# Designing a minibinder for pyridoxamine 5'-phosphate oxidase

Target, pyridoxamine 5'-phosphate oxidase: MYETTTELAELQHLLDSSVERASAHLRSIYLGGERPSTLTAAQLTGALTGMCTLSVSTVTARGEPRISGIDGHFLHGRWIVGTDRSAAKARHLAARPGISAAHMRGEALGVFTHGTAVPISPPDAADPEAQGWPAVLEHLTAHYGDSPVNWDGVNVVYYRIEPQWMTAYCPEPEKLLAER

Starting binder: SNTEGMSSEELQLLQELTNELDAADNAQQFAMSRIFRMRADPNASKKDLKKTQKDFEKAKARIKAGEEAIAILEN

This is the structural model for those sequences.
């Protein structure tokens, strides 16, 4: 695990506060049974290893939602996502960076995020080093076995989703964690 | 929003172009992800990699064309 103690504490606070700020109905879904239907930050980071496909929603100039797939890597308590800069979703995010993301594993796990997509890779990020891009690039390079940015015709922009809200619905945490 | 005042026929065309743009965007993403996976795999077929690179470029061109067509329709 490469998350720091501080990063795990920040993620845990985000998860807790997201449920606390929810409607009474949503709180009953997460907290209403004998056991919480969720994961701790440590359990969540352990569940979200490797590439996790996300469904993301971005907003058009007309205010219309669009949904599309994107590769997600959960690093340092945040989603890192990448798409080609010619993609429609990249154009949406350049103009309107609000994004929602869902990672679903059937009925066993749903991870839901609302936040802001922040470019972290050059040339789109103003200060990639301050955004932690070198460490992310190293991780992605190790995962894919080569650089994930500069291939014939492919020109990837990477974002970190800065979450304002995140929940992890997991009705049977012990079962999910045992299946690992 | 520029959809107010469009005829039934223009709204139908806008929907068809939007559907094509969304499909192309997803096709591009899937091709990109597959390219990355295959370049990481020393056993990946060079023929499959070339085909997937062509699929990526086709999807990229479809995205550009769809965006241009929508812009024309809305003007």
């Amino acid at each position: 695990m490469y998350e720091t103690t501080t990063e795990l504490a920040e993620l845990q606070h985000l998860l807790d506060s997201s449920v606390e700020r929810a409607s009474a109905h949503l709180r009953s879904i997460y907290l209403g049974g004998e056991r919480p239907s969720t994961l701790t930050a440590a359990q969540l980071t352990g569940a979200l290893t490797g590439m996790c496909t996300l469904s993301v929603s971005t907003v058009t100039a007309r205010g219309e939602p669009r949904i599309s797939g994107i590769d997600g890597h959960f690093l340092h308590g945040r989603w890192i996502v990448g798409t080609d800069r010619s993609a429609a979703k990249a154009r949406h995010l350049a103009a309107r960076p609000g994004i929602s993301a869902a990672h679903m594993r059937g009925e066993a796990l749903g991870v839901f995020t609302h936040g802001t997509a922040v470019p972290i890779s050059p040339p789109d990020a103003a200060d990639p080093e301050a955004q932690g891009w070198p460490a992310v690039l190293e991780h992605l390079t190790a995962h894919y076995g080569d650089s994930p940015v500069n291939w014939d015709g492919v020109n990837v922009v990477y974002y970190r989703i800065e979450p304002q809200w995140m929940t992890a619905y997991c009705p049977e945490p012990e079962k999910l964690l045992a299946e690992r | 929003s520029n959809t107010e005042g469009m005829s039934s026929e223009e709204l139908q065309l806008l929907q068809e172009l939007t559907n094509e743009l969304d499909a192309a965007d997803n096709a591009q993403q899937f091709a990109m992800s597959r390219i990355f996976r295959m370049r990481a795999d020393p056993n990946a077929s060079k023929k499959d990699l070339k085909k997937t690179q062509k699929d990526f470029e086709k999807a990229k061109a479809r995205i550009k064309a769809g965006e241009e067509a929508i812009a024309i329709l809305e003007n």

All structures and binding effects here came from computed models of the complex, not from measurements.

## 1. F56L and E67P

Once F56L and E67P were made, the binder was predicted to grip the target far more loosely than the starting design, which remained the current lead. In the binder's second helix, F56 had rested against target D84, G153 and V154, while E67 formed a salt bridge with target R91. The variant could not be placed reliably. Proline may have disrupted the helix, though the smaller leucine could also have contributed.

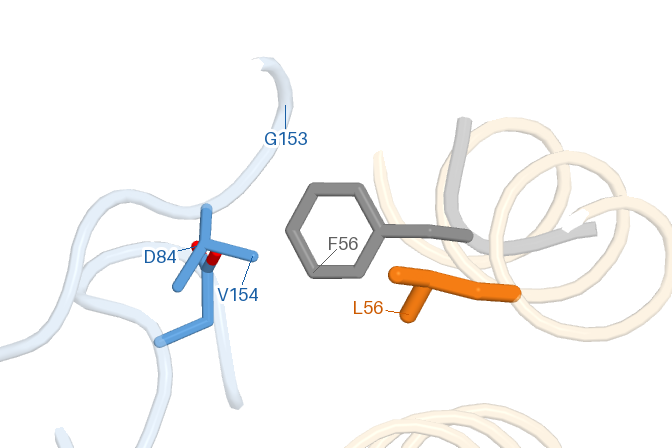
F56L beside target D84, G153 and V154, with the old side chain gray, the new one orange and target residues blue. Only one of the repeated predictions is pictured each time, with dashes for its possible hydrogen bonds; only those that persist from model to model count as bonds in the text.

## 2. I63V

The I63V variant was predicted to bind much more weakly than the current lead. Binder I63 had only grazed target S86, A87 and A88, and valine grazed S86 and R91. Elsewhere, binder D25 lost its bonds to target A88 and K89, and binder N26 left target S68. Isoleucine's extra carbon may have helped position the first helix.

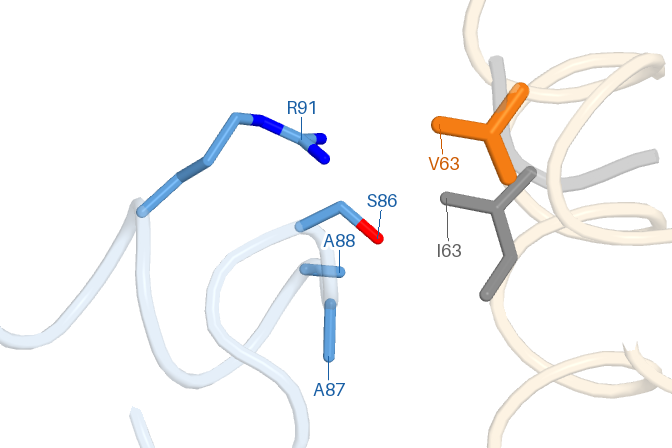
I63V beside target S86, A87, A88 and R91.

## 3. D25H

For the D25H variant, the predicted strength of binding stayed about level, and the lead was retained. In the first helix, D25 had hydrogen-bonded to the target's A88 backbone and paired with K89; histidine merely brushed A88 and R91. The binder shifted, losing its salt bridge to target R66 but gaining contacts with G69, D71 and V154, which may have compensated.

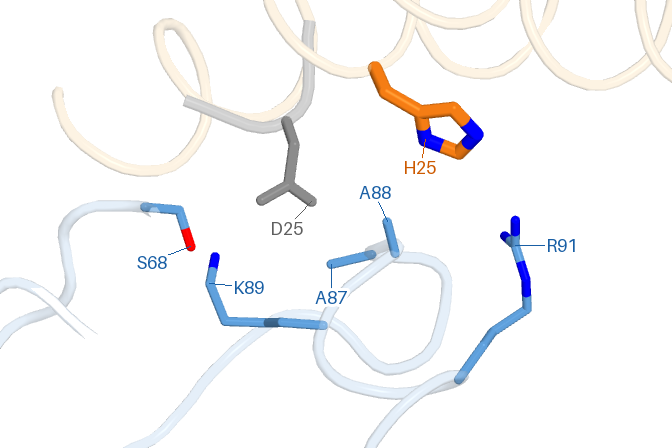
D25H beside target A88, K89 and R91.

## 4. F36P and D55E

With F36P and D55E, the binder was expected to hold the target more loosely than the current lead. Binder F36 had nestled against target Y144, P148 and W151. Proline lost W151, and binder S33 lost its hydrogen bond to target D71. Position 55 made no steady target contact in either form, so a proline-distorted first helix was the likelier cause.

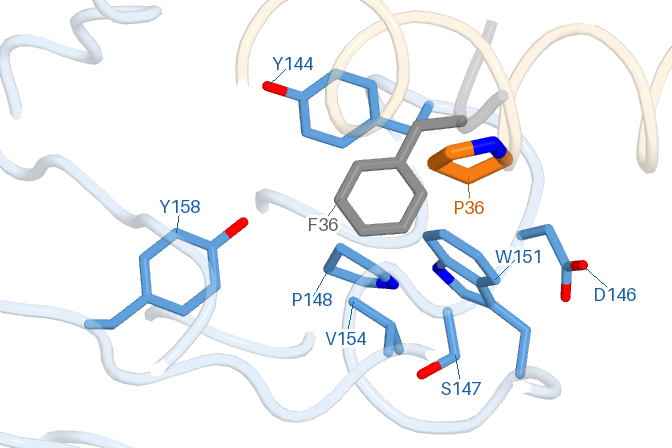
F36P beside target Y144, P148 and W151.

## 5. A40G and K60F

Against the current lead, the variant with A40G and K60F was a far weaker binder in the predictions. Binder A40 had leaned on target Y144, whereas glycine only skimmed Y144, G145 and D146. Phenylalanine at binder position 60 touched target S86 as lysine had, and binder E74 lost its salt bridge to target R62. These modest changes did not clearly explain so large a drop.

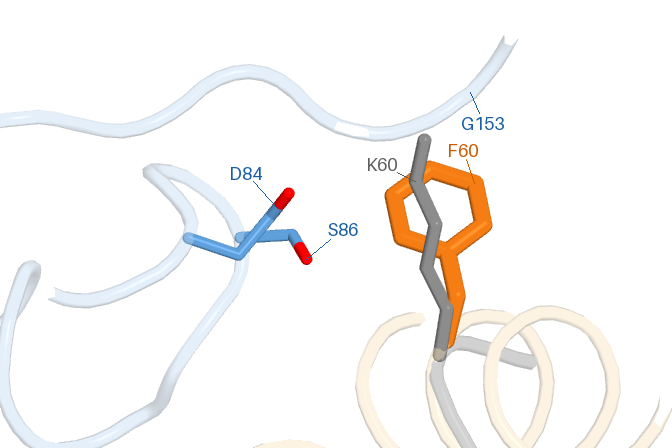
K60F beside target D84, S86 and G153.

## 6. N2V and E67D

With N2V and E67D, predicted binding strength held roughly steady, so the lead stood. Valine in the binder's opening loop reached target R62, which asparagine had not steadily touched. The shorter D67 gave up close packing with target R91 but preserved the salt bridge, suggesting that either acid could serve there.

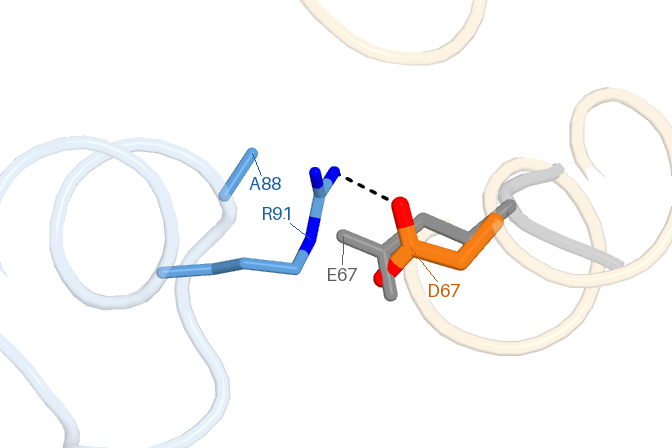
E67D beside target A88 and R91.

## 7. D22Q and Q29L

After D22Q and Q29L, the modelled grip was far looser than the current lead's, and no dependable binding arrangement emerged. Binder D22 had paired with target R66. Binder Q29 had lain against target I70 and T83, hydrogen-bonding to T83, K89 and the G82 backbone. Glutamine removed the charge at 22 and leucine the polar amide at 29; their effects could not be separated.

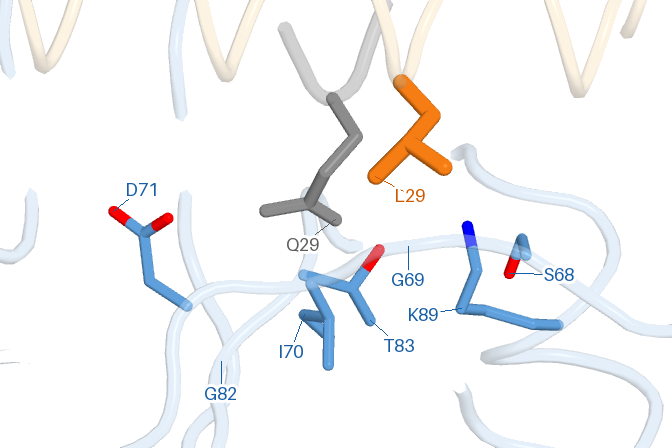
Q29L beside target I70, G82, T83 and K89.

## 8. F36L

The F36L variant was predicted to bind more tightly and became the current lead. Leucine kept phenylalanine's contacts with target Y144 and W151 while releasing P148, and binder M32, a helical turn away, gained W151 and V156. A smaller, more flexible hydrophobic side chain probably let the helix settle better into this nonpolar patch.

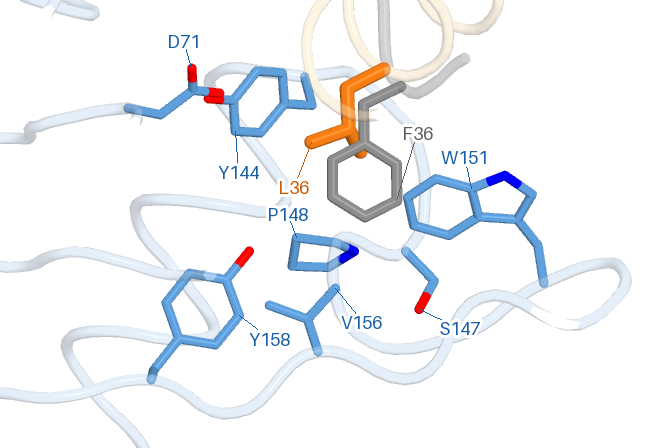
F36L beside target Y144, P148, W151 and V156.

## 9. T18E and N26Y

For the variant with T18E and N26Y, predicted binding strength fell sharply below the current lead's. Binder T18 had touched target R66, and glutamate formed salt bridges with R62 and R66. However, binder N26 had fitted against target S68 and hydrogen-bonded to the G69 backbone, whereas tyrosine found no steady partner. Contacts from binder L21, Q28 and M32 also disappeared. The bulky ring may have fitted poorly against this target strand.

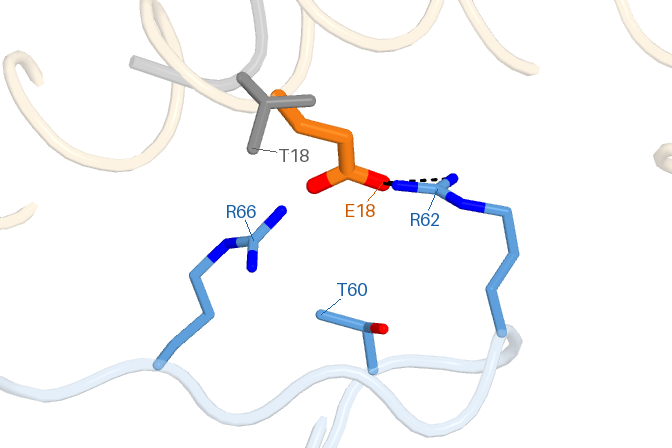
T18E beside target T60, R62 and R66.

## 10. L36Y and R39Q

Once L36Y and R39Q were made, the predicted hold was much looser than the current lead's. Tyrosine kept leucine's partners and added a hydrogen bond to the target's P148 backbone, but binder M32 lost target W151 and V156. Glutamine at 39 retained W151 while giving up arginine's salt bridge to target D146. Restoring a ring at 36 may have crowded the patch, although neither substitution was tested alone.

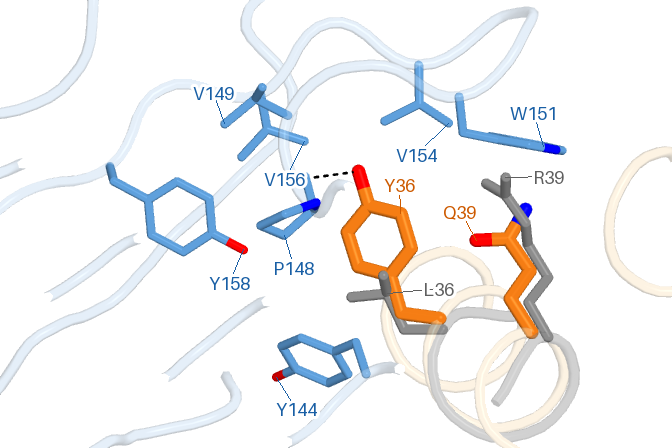
L36Y and R39Q near target Y144, P148, W151 and V156.

## 11. Q28D and Q53Y

The variant with Q28D and Q53Y was expected to bind more weakly than the current lead. Binder Q28 had lain against target D84 and hydrogen-bonded to S86. Aspartate lost that bond and put a negative charge near D84, probably causing repulsion. In the second helix, tyrosine exchanged Q53's hydrogen bond to the target's D152 backbone for contact with W151.

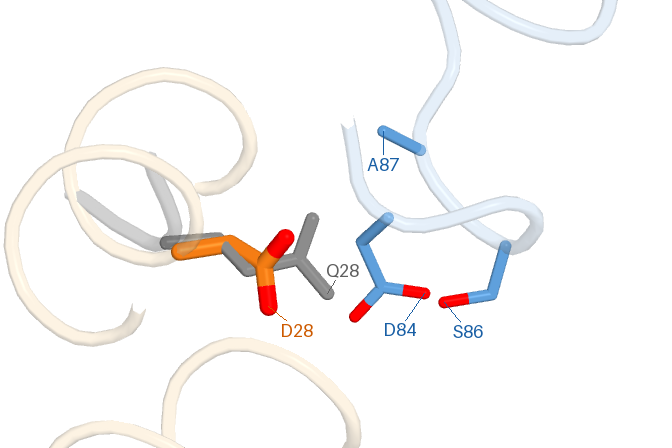
Q28D beside target D84, S86 and A87.

## 12. D22M and R39Q

With D22M and R39Q, predicted binding strength grew, and both substitutions were carried into a new lead. Methionine lay against target R66 in place of aspartate's salt bridge, plausibly using the arginine's nonpolar stem. Q39 again kept target W151 without pairing with D146. Binder Q29 gained a hydrogen bond to target D71, and hydrophobic contacts nearby rearranged. Since R39Q also appeared in design 10, tyrosine became the stronger suspect for that decline.

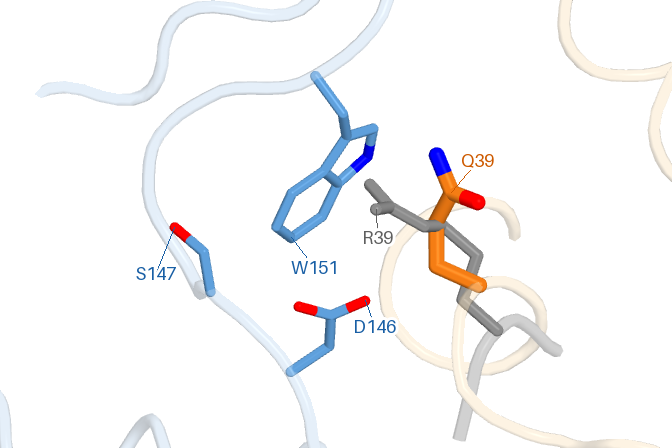
R39Q beside target D146, S147 and W151.

## 13. Q28K and Q29M

Given Q28K and Q29M, the binder was predicted to grip far more loosely than the current lead, and its placement became uncertain. Lysine might have complemented target D84, but it replaced the amide that bonded to S86. Methionine could not reproduce Q29's hydrogen bonds to target D71, G82, T83 and K89. As in design 7, losing that network was a plausible cause.

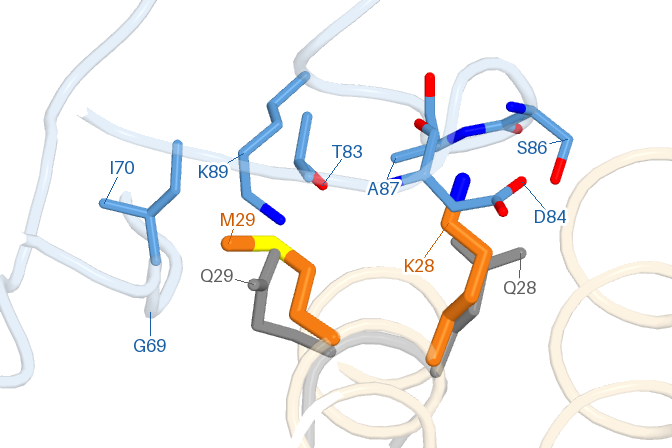
Q29M and Q28K near target I70, T83, D84, S86 and K89, with the variant laid onto the earlier design's pose.

## 14. E57F and E67K

Compared with the current lead, the variant with E57F and E67K had far lower predicted affinity. Phenylalanine pressed against target G153, which binder E57 had only brushed. Lysine at 67 abandoned the salt bridge with target R91 and hydrogen-bonded to the S86 backbone instead. Since aspartate had been tolerated here, the charge reversal was a reasonable, though unisolated, explanation.

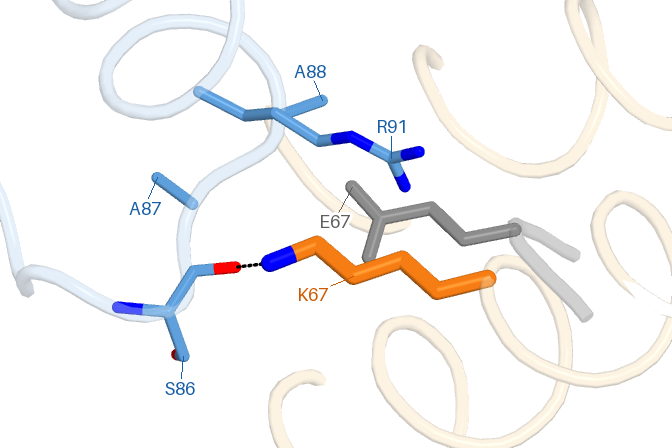
E67K beside target S86, A87, A88 and R91.

## 15. Q29F and Q39Y

For the variant with Q29F and Q39Y, computed binding strength shrank relative to the current lead. Phenylalanine covered target T53, G69, I70 and D71 but made none of Q29's hydrogen bonds. Tyrosine at 39 kept target W151 and added a hydrogen bond to it. Every nonpolar replacement of Q29 had accompanied a predicted loss, suggesting a need for the amide, though each came with a second substitution.

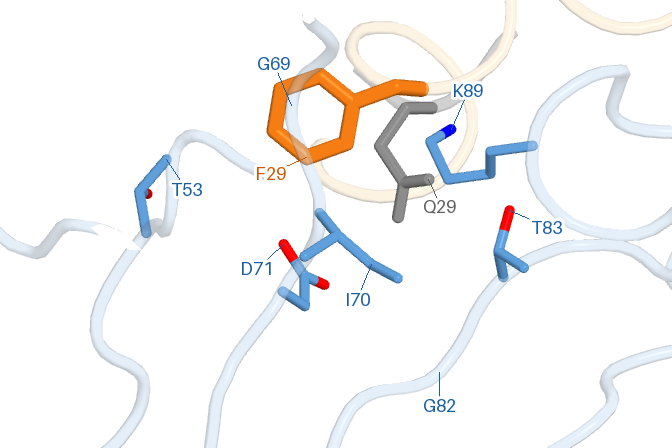
Q29F beside target T53, G69, I70 and D71.

## 16. T18D and A40G

Once T18D and A40G were made, the binder was predicted to grip more tightly than the current lead, and both were kept. Aspartate preserved threonine's contact with target R66 and added a salt bridge, restoring the charge pairing lost with D22M. Glycine only skimmed target Y144, G145 and D146, where alanine had rested on G145. The salt bridge was the likelier benefit, but was not isolated. Glycine's tolerance here pointed toward K60F in design 5, although the backgrounds differed.

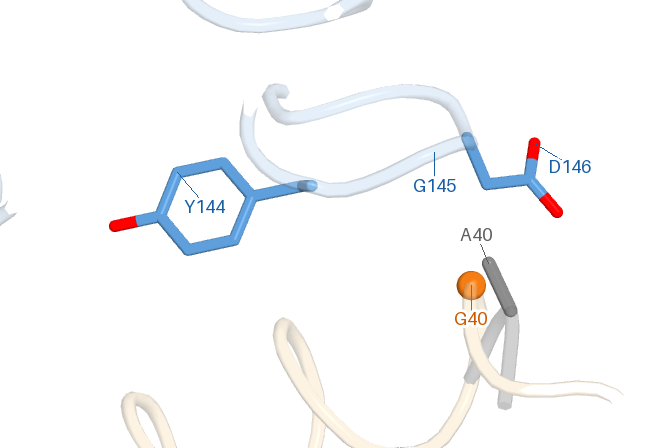
A40G beside target Y144, G145 and D146.

## What the predictions favor

Design 16 was the best overall, combining T18D, D22M, F36L, R39Q and A40G. Its interface was confidently modelled, and its predicted binding far exceeded that of the starting design.

Final binder: SNTEGMSSEELQLLQELDNELMAADNAQQFAMSRILRMQGDPNASKKDLKKTQKDFEKAKARIKAGEEAIAILEN

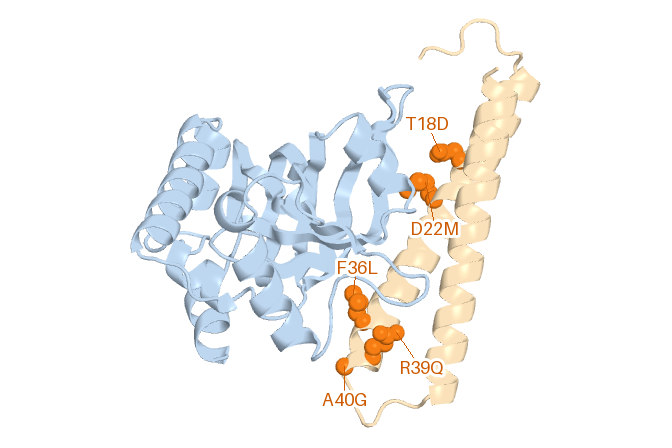
The final complex, with the target pale blue, the binder pale orange and side chains that differ from the start as orange spheres.

The binder's first helix carried most of the interface, and the predictions favored a polar center. Binder N26 bonded to the target's G69 backbone, Q28 to S86, S33 to D71, and Q29 to D71, G82, T83 and K89. Toward one end, they favored an acid at 18 and methionine at 22 against target R66. D25 paired with target K89, although histidine was tolerated.

Toward the other end, they favored nonaromatic hydrophobic side chains, binder M32, I35 and L36, around target Y144, P148, V154 and V156, with Q39 against W151. In the second helix, the best design retained F56 against target D84 and V154, K60 against S86, I63 in a likely supporting role, and an acid at 67 facing R91.

The predictions argued against shortening I63 or returning to a ring at 36. More tentatively, because the evidence came from paired substitutions, they disfavored helical prolines, bulky rings at 26 or 60, charged residues at 28, nonpolar residues at 29 and a positive charge at 67.